# A nanobody against a DUF1818 protein: reading the interface

The surface covered by this nanobody consisted of a helix and a neighboring β-strand on a DUF1818 family protein from unclassified Synechococcaceae. The binder's CDR2 and adjoining framework ran along the strand, while CDR3 lay against the helix. All structures and binding outcomes here came from a model, and none was measured.

Target sequence: MSPESQAQSAALKQGSGWRVGYRPARIFPALVGSDRWGAELTDSEWQAFVQGLNSLEQGMREAETHLMQGESITLEHTTDELTLTATGDPSCYQLFLQLHTGRRVEGGWDPESVLPLMQAVKALIRAG

Starting nanobody: QVQLVESGGGSVQAGGSLRLSCAASGTTSIINLMGWFRQAPGKEREGVAALLTRGGLRYYADSVKGRFTVSLDNAKNTVYLQMNSLKPEDTALYYCAASRSSNIMDFIPGRIDYWGQGTQVTVSA

The two are predicted to dock like this:
């Protein structure tokens, strides 16, 4: 196994129902997805994805004080490059990605995968 | 001081589409949250869709998700509601609403600073 292979594999994080990776110096430095689908992202799409996760997390945190038990909310973060949609309650929501660029990928994450995914993204941002 | 003027309401058969517009005038720079409420006969006014005027964050009621799209033209200070796949239960008086709050969850009647006069949408079976 080459040193480059080991360094590249260290940039990939995954768990049940989710995976995310970032490797600098590529046209598509980022990979996001679940165990059944994946999308390679440009750096611009990656930055939009990270911004979208942060916006949705904050919105759901703000919703926590306004929702009754069992109530659901839908929040959407939309840019020219992608849409991220969060549906559910603040403690348990699913996430859905739609790329608007030429590849036009769509995919979702079940609620149990969302927090670990967000934590992994934050870890990748700190390492980069 | 902000004034909101709605347009685009009307009658359509189920499955049809309508596009509502809401033009904002006055000191619009203080507005951070805009969107739409609706009130059906005999029911309470409910939030339909909203957006922050900065950033990409948008809210949709569960009953309209996937069918309605809220958008903003900043140059015209105009918010739109594209309503597709309309159903009879979408029949209501639709109100444009705006708030100085930058919190998307403040899109509730008690936190709205400015209201339009409403535009009627009627969807027949």

Residues were numbered sequentially along each chain, with no antibody numbering scheme. Every swap was made in the binder, and each trial was built on and compared with the template, the best design up to that point.

## The helix and its neighboring strand

Trial 1 made the CDR3 swap Asn103→Ser, where the asparagine had rested against Glu62 of the target helix. Predicted binding went up. The serine hydrogen-bonded to Glu62, probably because its short side chain placed a hydroxyl well for the carboxylate. Ser103 entered the template.

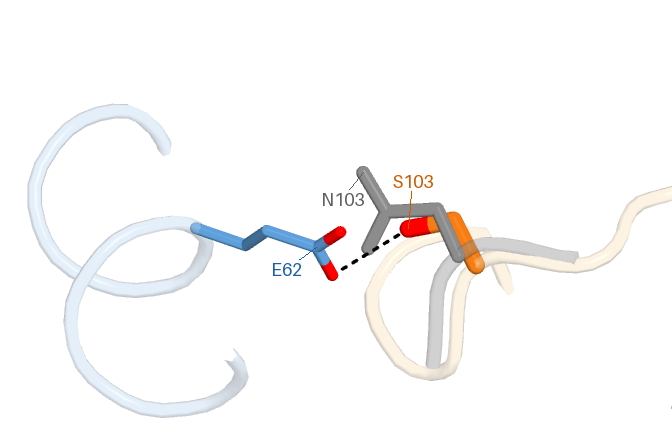
Asn103→Ser beside target Glu62, with the old side chain gray, the new one orange and the target blue. The close-ups each come from a single predicted structure, whose polar contacts are dashed; the text counts only contacts that most of the models share.

Trial 2 combined Gly56→Leu, Arg58→Glu and Ser103→Tyr. Gly56 and Arg58 had made backbone hydrogen bonds to target Thr78 and Glu76, respectively. The arginine had also touched Thr78 and formed a salt bridge with Glu76, while Ser103 had bonded to target Glu62. The likely result was little change in binding, and the template stayed. The pose, however, was different: Leu56 and Glu58 had no lasting contacts, and Tyr103 lay against target Leu31, Gly38 and Glu40, bonding to the Gly38 backbone. The tie therefore said little about the original site.

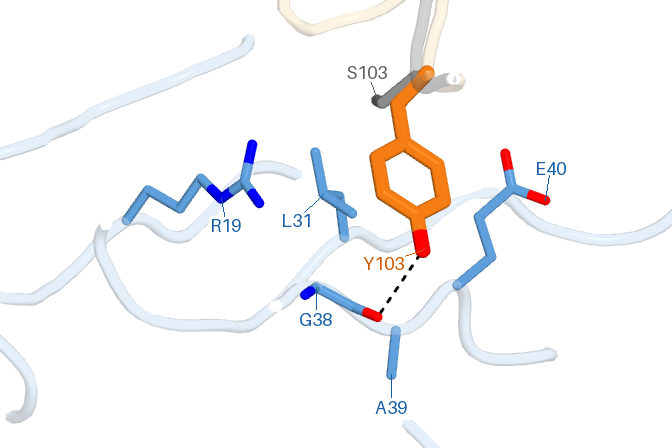
Ser103→Tyr near target Leu31, Gly38 and Glu40, with the old binder laid onto the new pose.

Trial 3 brought Gly56→Ser, Tyr59→Gly and Ile104→Trp. Gly56 had bonded to target Thr78, Tyr59 had covered target Ile73 and Leu75, and Ile104 had grazed target Glu62 and Leu75. This binder was predicted to bind more weakly than the template, and it could not be placed reliably. Removing the ring from a hydrophobic patch was one plausible cause among the three swaps.

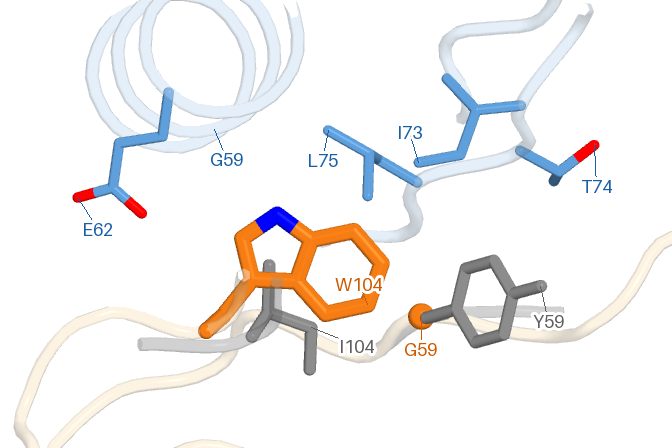
Ile104→Trp and Tyr59→Gly with target Glu62, Ile73 and Leu75.

Trial 4 made Gly56→Gln, Arg58→Lys and Ile104→Asn, changing the partners of target Thr78 and Glu76 and the light contact with target Glu62 and Leu75. Modelled affinity fell sharply. No dependable pose emerged, so contacts could not explain the loss.

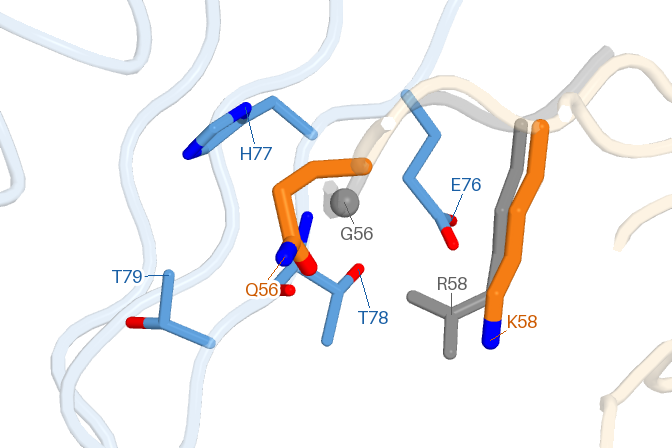
Arg58→Lys and Gly56→Gln along target Glu76, His77 and Thr78.

Trial 5 joined Gly56→Asp, Ser103→Gly and Met105→Tyr. The first two positions had bonded to target Thr78 and Glu62, and Met105 had nestled among target Glu62, Ala63, His66 and Ile73. Predicted binding went far down, and the placement became uncertain. A rigid ring may have fitted poorly where flexible methionine had bridged helix and strand, though either other swap could have contributed.

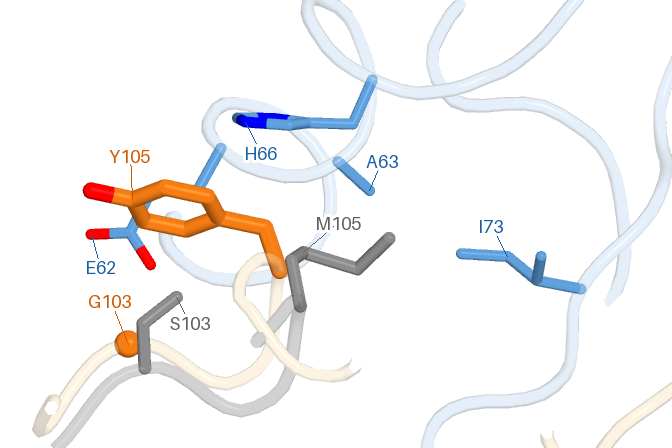
Met105→Tyr and Ser103→Gly with target Glu62, Ala63, His66 and Ile73.

## The strand edge and the interface rim

Trial 6 tested Arg58→Lys alone, replacing the arginine that had paired with target Glu76 and leaned on Thr78. Binding was expected to be about the same, and the template kept arginine. Lysine retained the backbone bond and lay against Glu76, without the salt bridge or the Thr78 contact. Those side-chain interactions thus seemed dispensable, as exposed charge pairs often are.

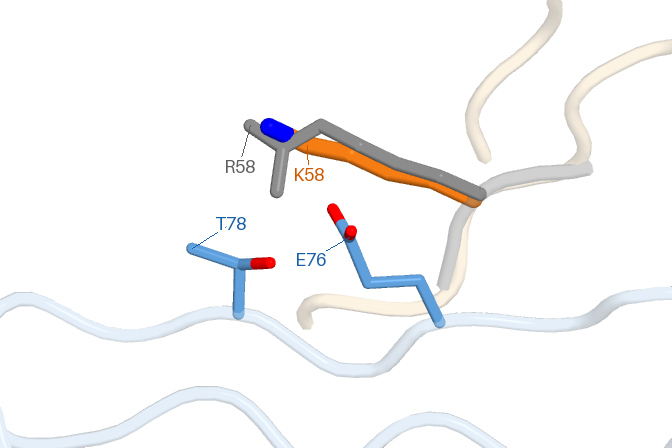
Arg58→Lys beside target Glu76 and Thr78.

Trial 7 evaluated Arg111→Lys at a CDR3 position with no persistent target contact. The variant was modelled to bind about as strongly as the template and was not kept. Lysine also stayed clear of the target, so exchanging one positive residue for another presumably changed little.

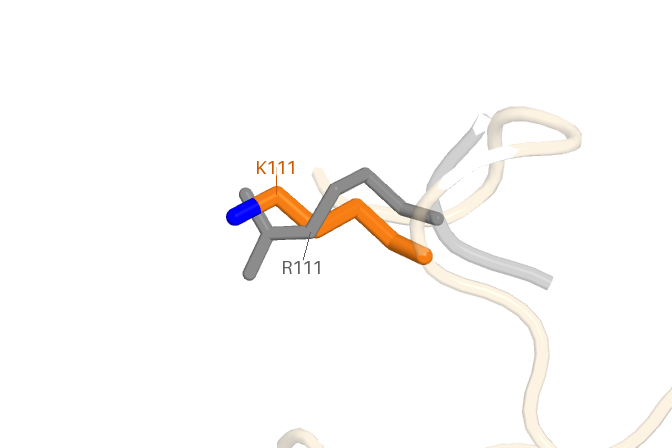
Arg111→Lys, with no target residue close enough to be drawn.

Trial 8 grouped Leu33→Ile in CDR1 with Ser103→Asn and Gly110→Glu in CDR3. Only Ser103 had held a regular target contact, its bond to Glu62. Computed affinity decreased, and no trustworthy pose was found. The return to asparagine agreed with trial 1, although the other swaps might also have disturbed the loops.

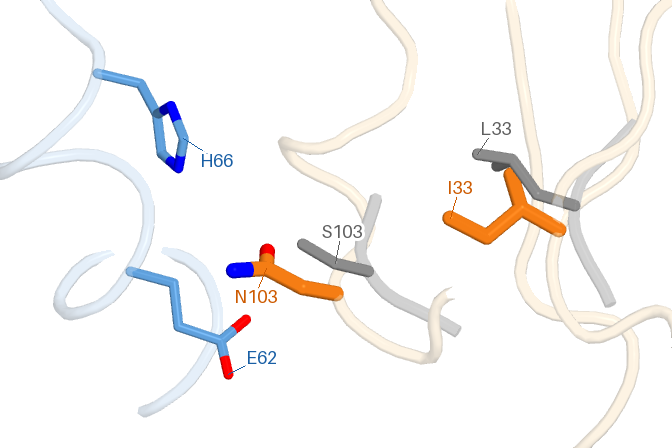
Ser103→Asn and Leu33→Ile, with target Glu62 and His66.

Trial 9 made Gly56→Pro, Tyr59→Phe and Ser103→Lys. The old residues had contacted the target's Thr78 backbone, Ile73 and Leu75, and Glu62, respectively. Predicted binding went far up, and all three swaps entered the template.

Pro56 kept the backbone bond and pressed against target His77 and Thr78. Phe59 covered the same hydrophobic pair as tyrosine had, and Lys103 lay along target Glu62. Elsewhere, binder Asp62 reached target Ser72, while binder Arg58 and Met105 lost touch with target Thr78 and His66, respectively. Proline may have stiffened CDR2, and lysine may have suited the acidic surroundings, but this trial could not divide the credit.

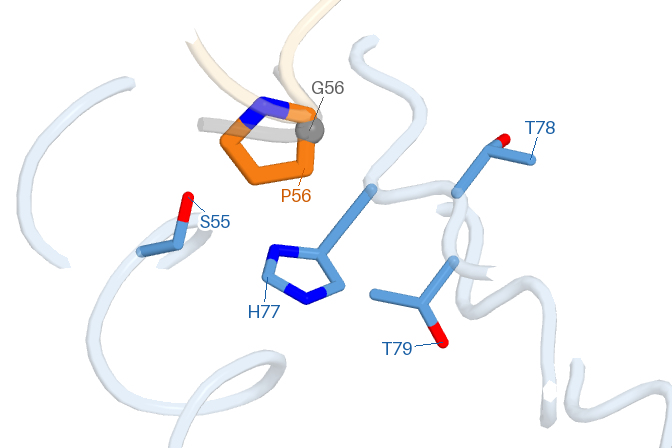
Gly56→Pro near target Ser55, His77 and Thr78.

Trial 10 combined Leu33→Ile, Arg58→Lys and Ser102→Lys. Of these positions only Arg58 had engaged the target, through its backbone bond and salt bridge to Glu76. The prediction was better binding, and this design became the template. Lys58 kept the backbone bond and rested against Glu76, Ile33 and Lys102 made no lasting contacts, and binder Ile104 eased away from target Leu75. These contacts did not explain the gain.

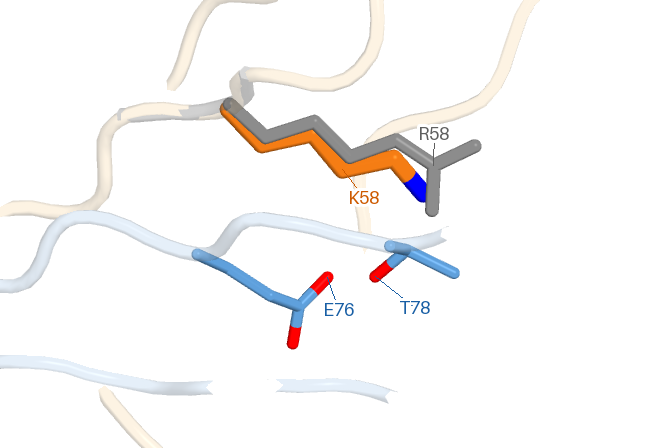
Arg58→Lys with target Glu76 and Thr78.

## CDR3 against the helix

Trial 11 introduced Met105→Gln, Ile108→His and Arg111→Tyr. Met105 had sat against target Glu62, Ala63 and Ile73, Ile108 against target His66, and Arg111 away from the interface. This binder was predicted to bind far more weakly, and its position could not be settled. Making two hydrophobic contact residues more polar probably made them costlier to bury, though neither swap was isolated.

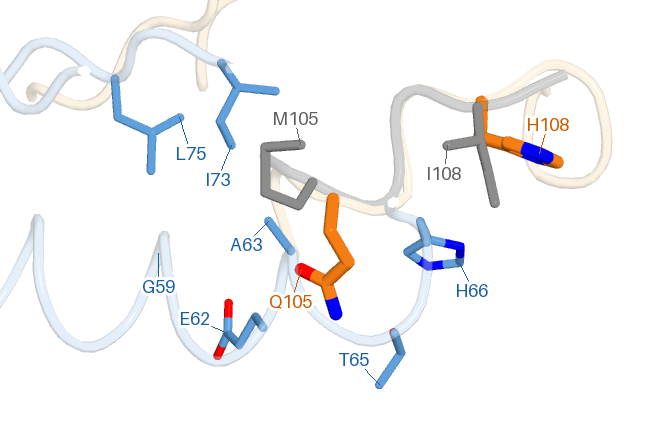
Met105→Gln and Ile108→His with target Glu62, Ala63, His66 and Ile73.

Trial 12 made Ile104→Val, shortening a residue that had only brushed target Glu62 and Leu75. Modelled affinity was maintained, and the template stayed. Valine brushed the same residues, and binder Met105 now reached Leu75. The removed carbon had apparently contributed little.

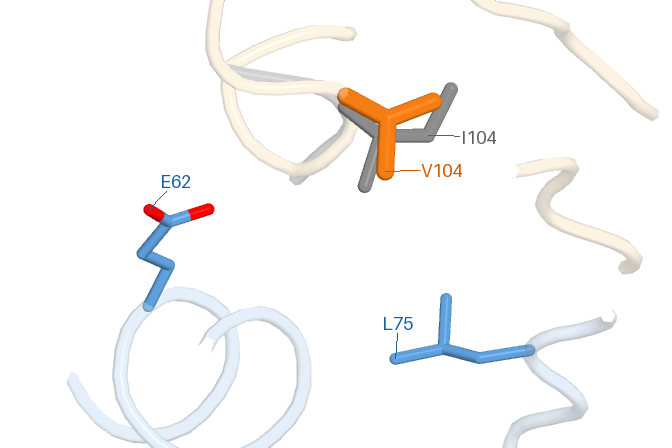
Ile104→Val near target Glu62 and Leu75.

Trial 13 brought Ile104→Phe, Met105→Tyr and Ile108→Ser. Ile104 had skimmed target Glu62 and Leu75, Met105 had met target Glu62, Ala63 and Ile73, and Ile108 had met target His66. Predicted binding dropped steeply. Phe104 settled against Leu75, Tyr105 exchanged Ile73 for His66, and Ser108 lost contact. Binder Leu57 and Lys103 also left target His77 and Glu62, respectively. Together, the larger rings and the smaller serine seemed to have unseated the binder at both helix and strand.

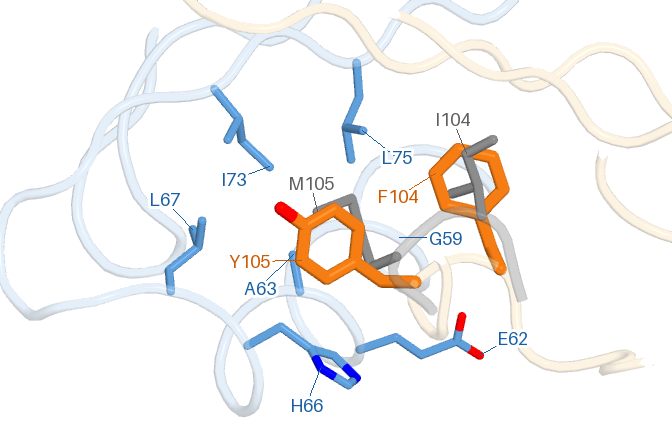
Met105→Tyr and Ile104→Phe with target Glu62, Ala63, His66, Ile73 and Leu75.

## CDR2 and the target's glutamates

Trial 14 made the reversions Pro56→Gly, Lys58→Arg and Lys103→Ser. Pro56 had contacted target His77 and Thr78, Lys58 target Glu76, and Lys103 target Glu62. Much worse binding was predicted. Gly56 kept the backbone bond, Arg58 regained its salt bridge and Thr78 contact, Ser103 bonded to Glu62, and binder Met105 touched target His66 again. However, positions 56 and 57 both left His77, binder Tyr60 no longer leaned on target Thr74, and binder Asp106 lost its hydrogen bond to His66. The recovered polar pairs apparently could not offset these losses.

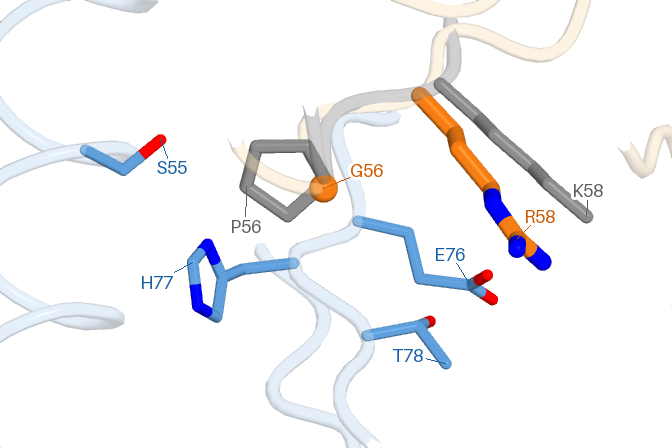
Lys58→Arg and Pro56→Gly along target Glu76, His77 and Thr78.

Trial 15 evaluated Pro56→Gly alone, removing the ring that had lain against target His77. This binder was computed to bind more weakly than the template. The backbone bond to target Thr78 survived, but the His77 contact did not. Proline's own benefit therefore probably came from that contact, from restraining the loop, or both.

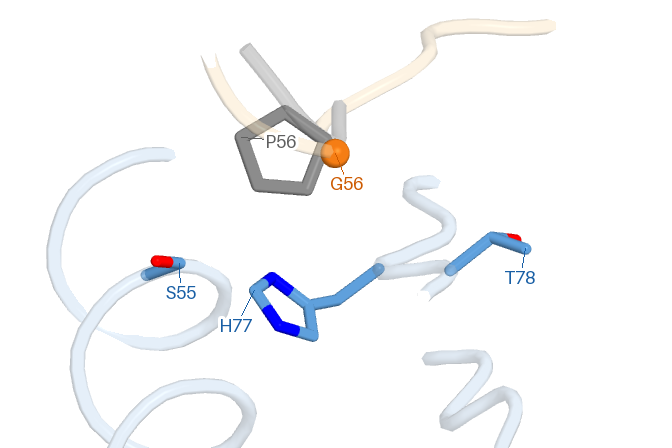
Pro56→Gly near target Ser55, His77 and Thr78.

Trial 16 combined Leu57→His, Lys58→Trp and Phe59→Arg, whose old residues had touched target His77, Glu76, and the Ile73 and Leu75 pair, respectively. Predicted affinity decreased greatly, with no reliable pose. Putting a charge on the hydrophobic patch was a likely problem, though it could not be separated from the other swaps.

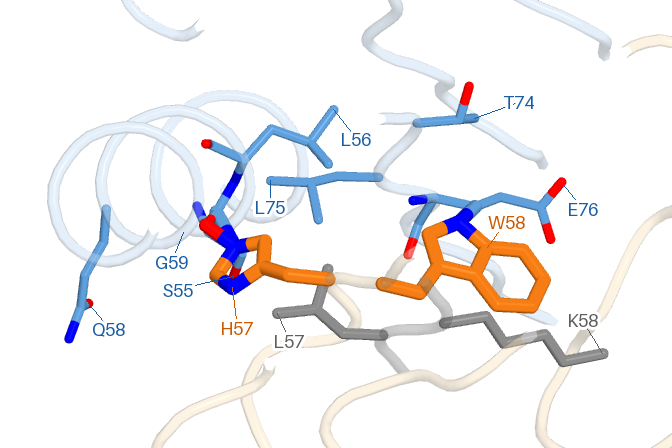
Leu57→His and Lys58→Trp near target Ser55, Leu56, Leu75 and Glu76.

Trial 17 made Lys103→Asn, where lysine had lain along target Glu62. Modelled binding went far down. Asparagine still touched Glu62, but binder Asp106 and Ile108 both lost target His66. Having now trailed both serine and lysine, asparagine seemed a poor partner for the glutamate, lacking lysine's charge and the hydrogen bond serine had made.

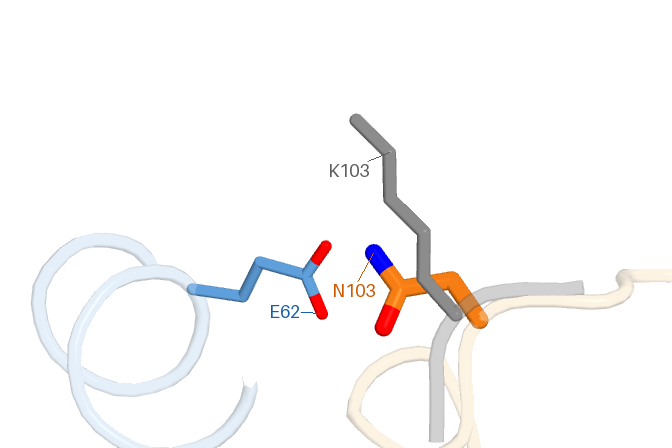
Lys103→Asn beside target Glu62.

Trial 18 tested Leu57→Arg, replacing the leucine that had rested against target His77. Much weaker binding was expected. Arginine reached the target helix, lying against Ser55, hydrogen-bonding to its side chain and backbone, and forming a salt bridge with Glu62. Meanwhile it gave up His77, and binder Ile108 left target His66. The new polar bonds probably did not repay the lost packing and the cost of stripping water from the charge.

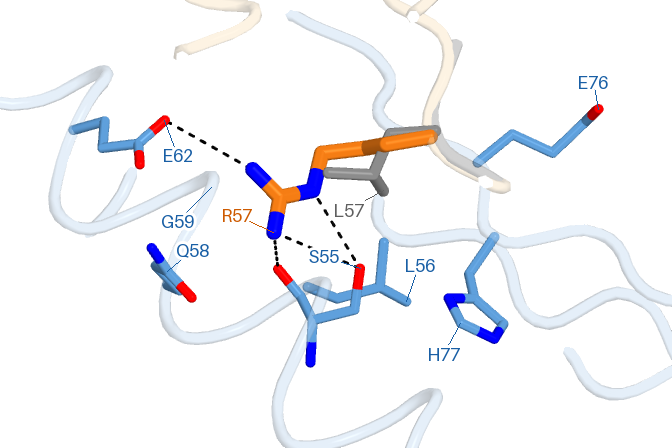
Leu57→Arg among target Ser55, Glu62, Glu76 and His77.

## The whole interface

The best design was the template from trial 10, carrying Leu33→Ile, Gly56→Pro, Arg58→Lys, Tyr59→Phe, Ser102→Lys and Asn103→Lys relative to the start. It was predicted to bind far better than the starting nanobody, with a confidently modelled interface.

Final nanobody: QVQLVESGGGSVQAGGSLRLSCAASGTTSIINIMGWFRQAPGKEREGVAALLTRGPLKFYADSVKGRFTVSLDNAKNTVYLQMNSLKPEDTALYYCAASRSKKIMDFIPGRIDYWGQGTQVTVSA

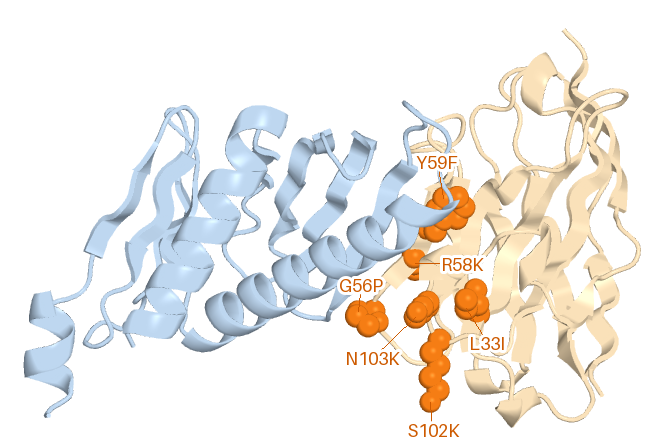
The final complex, with the target pale blue, the binder pale orange and side chains that differ from the start as orange spheres.

Along the strand, the predictions favored backbone pairing of binder positions 56, 58 and 60 with target Thr78, Glu76 and Thr74. They preferred proline to glycine at 56 and leucine to arginine at 57, both beside target His77. The favored designs kept an aromatic ring at 59 over target Ile73 and Leu75, while either lysine or arginine served at 58. Framework Asp62 added contact with target Ser72, and framework Lys65 with target Thr74 and Thr87.

On the helix, the predictions favored binder Lys103 beside target Glu62, and either isoleucine or valine at 104. The best design also had flexible, hydrophobic Met105 between helix and strand, with Asp106 and Ile108 holding target His66. The clearest things to avoid were Gly56, Arg57 and Asn103, each of which lowered predicted binding on its own. Removing the ring at 59, placing aromatic or polar residues at 105, and making 108 polar were also disfavored, though only in combination with other swaps.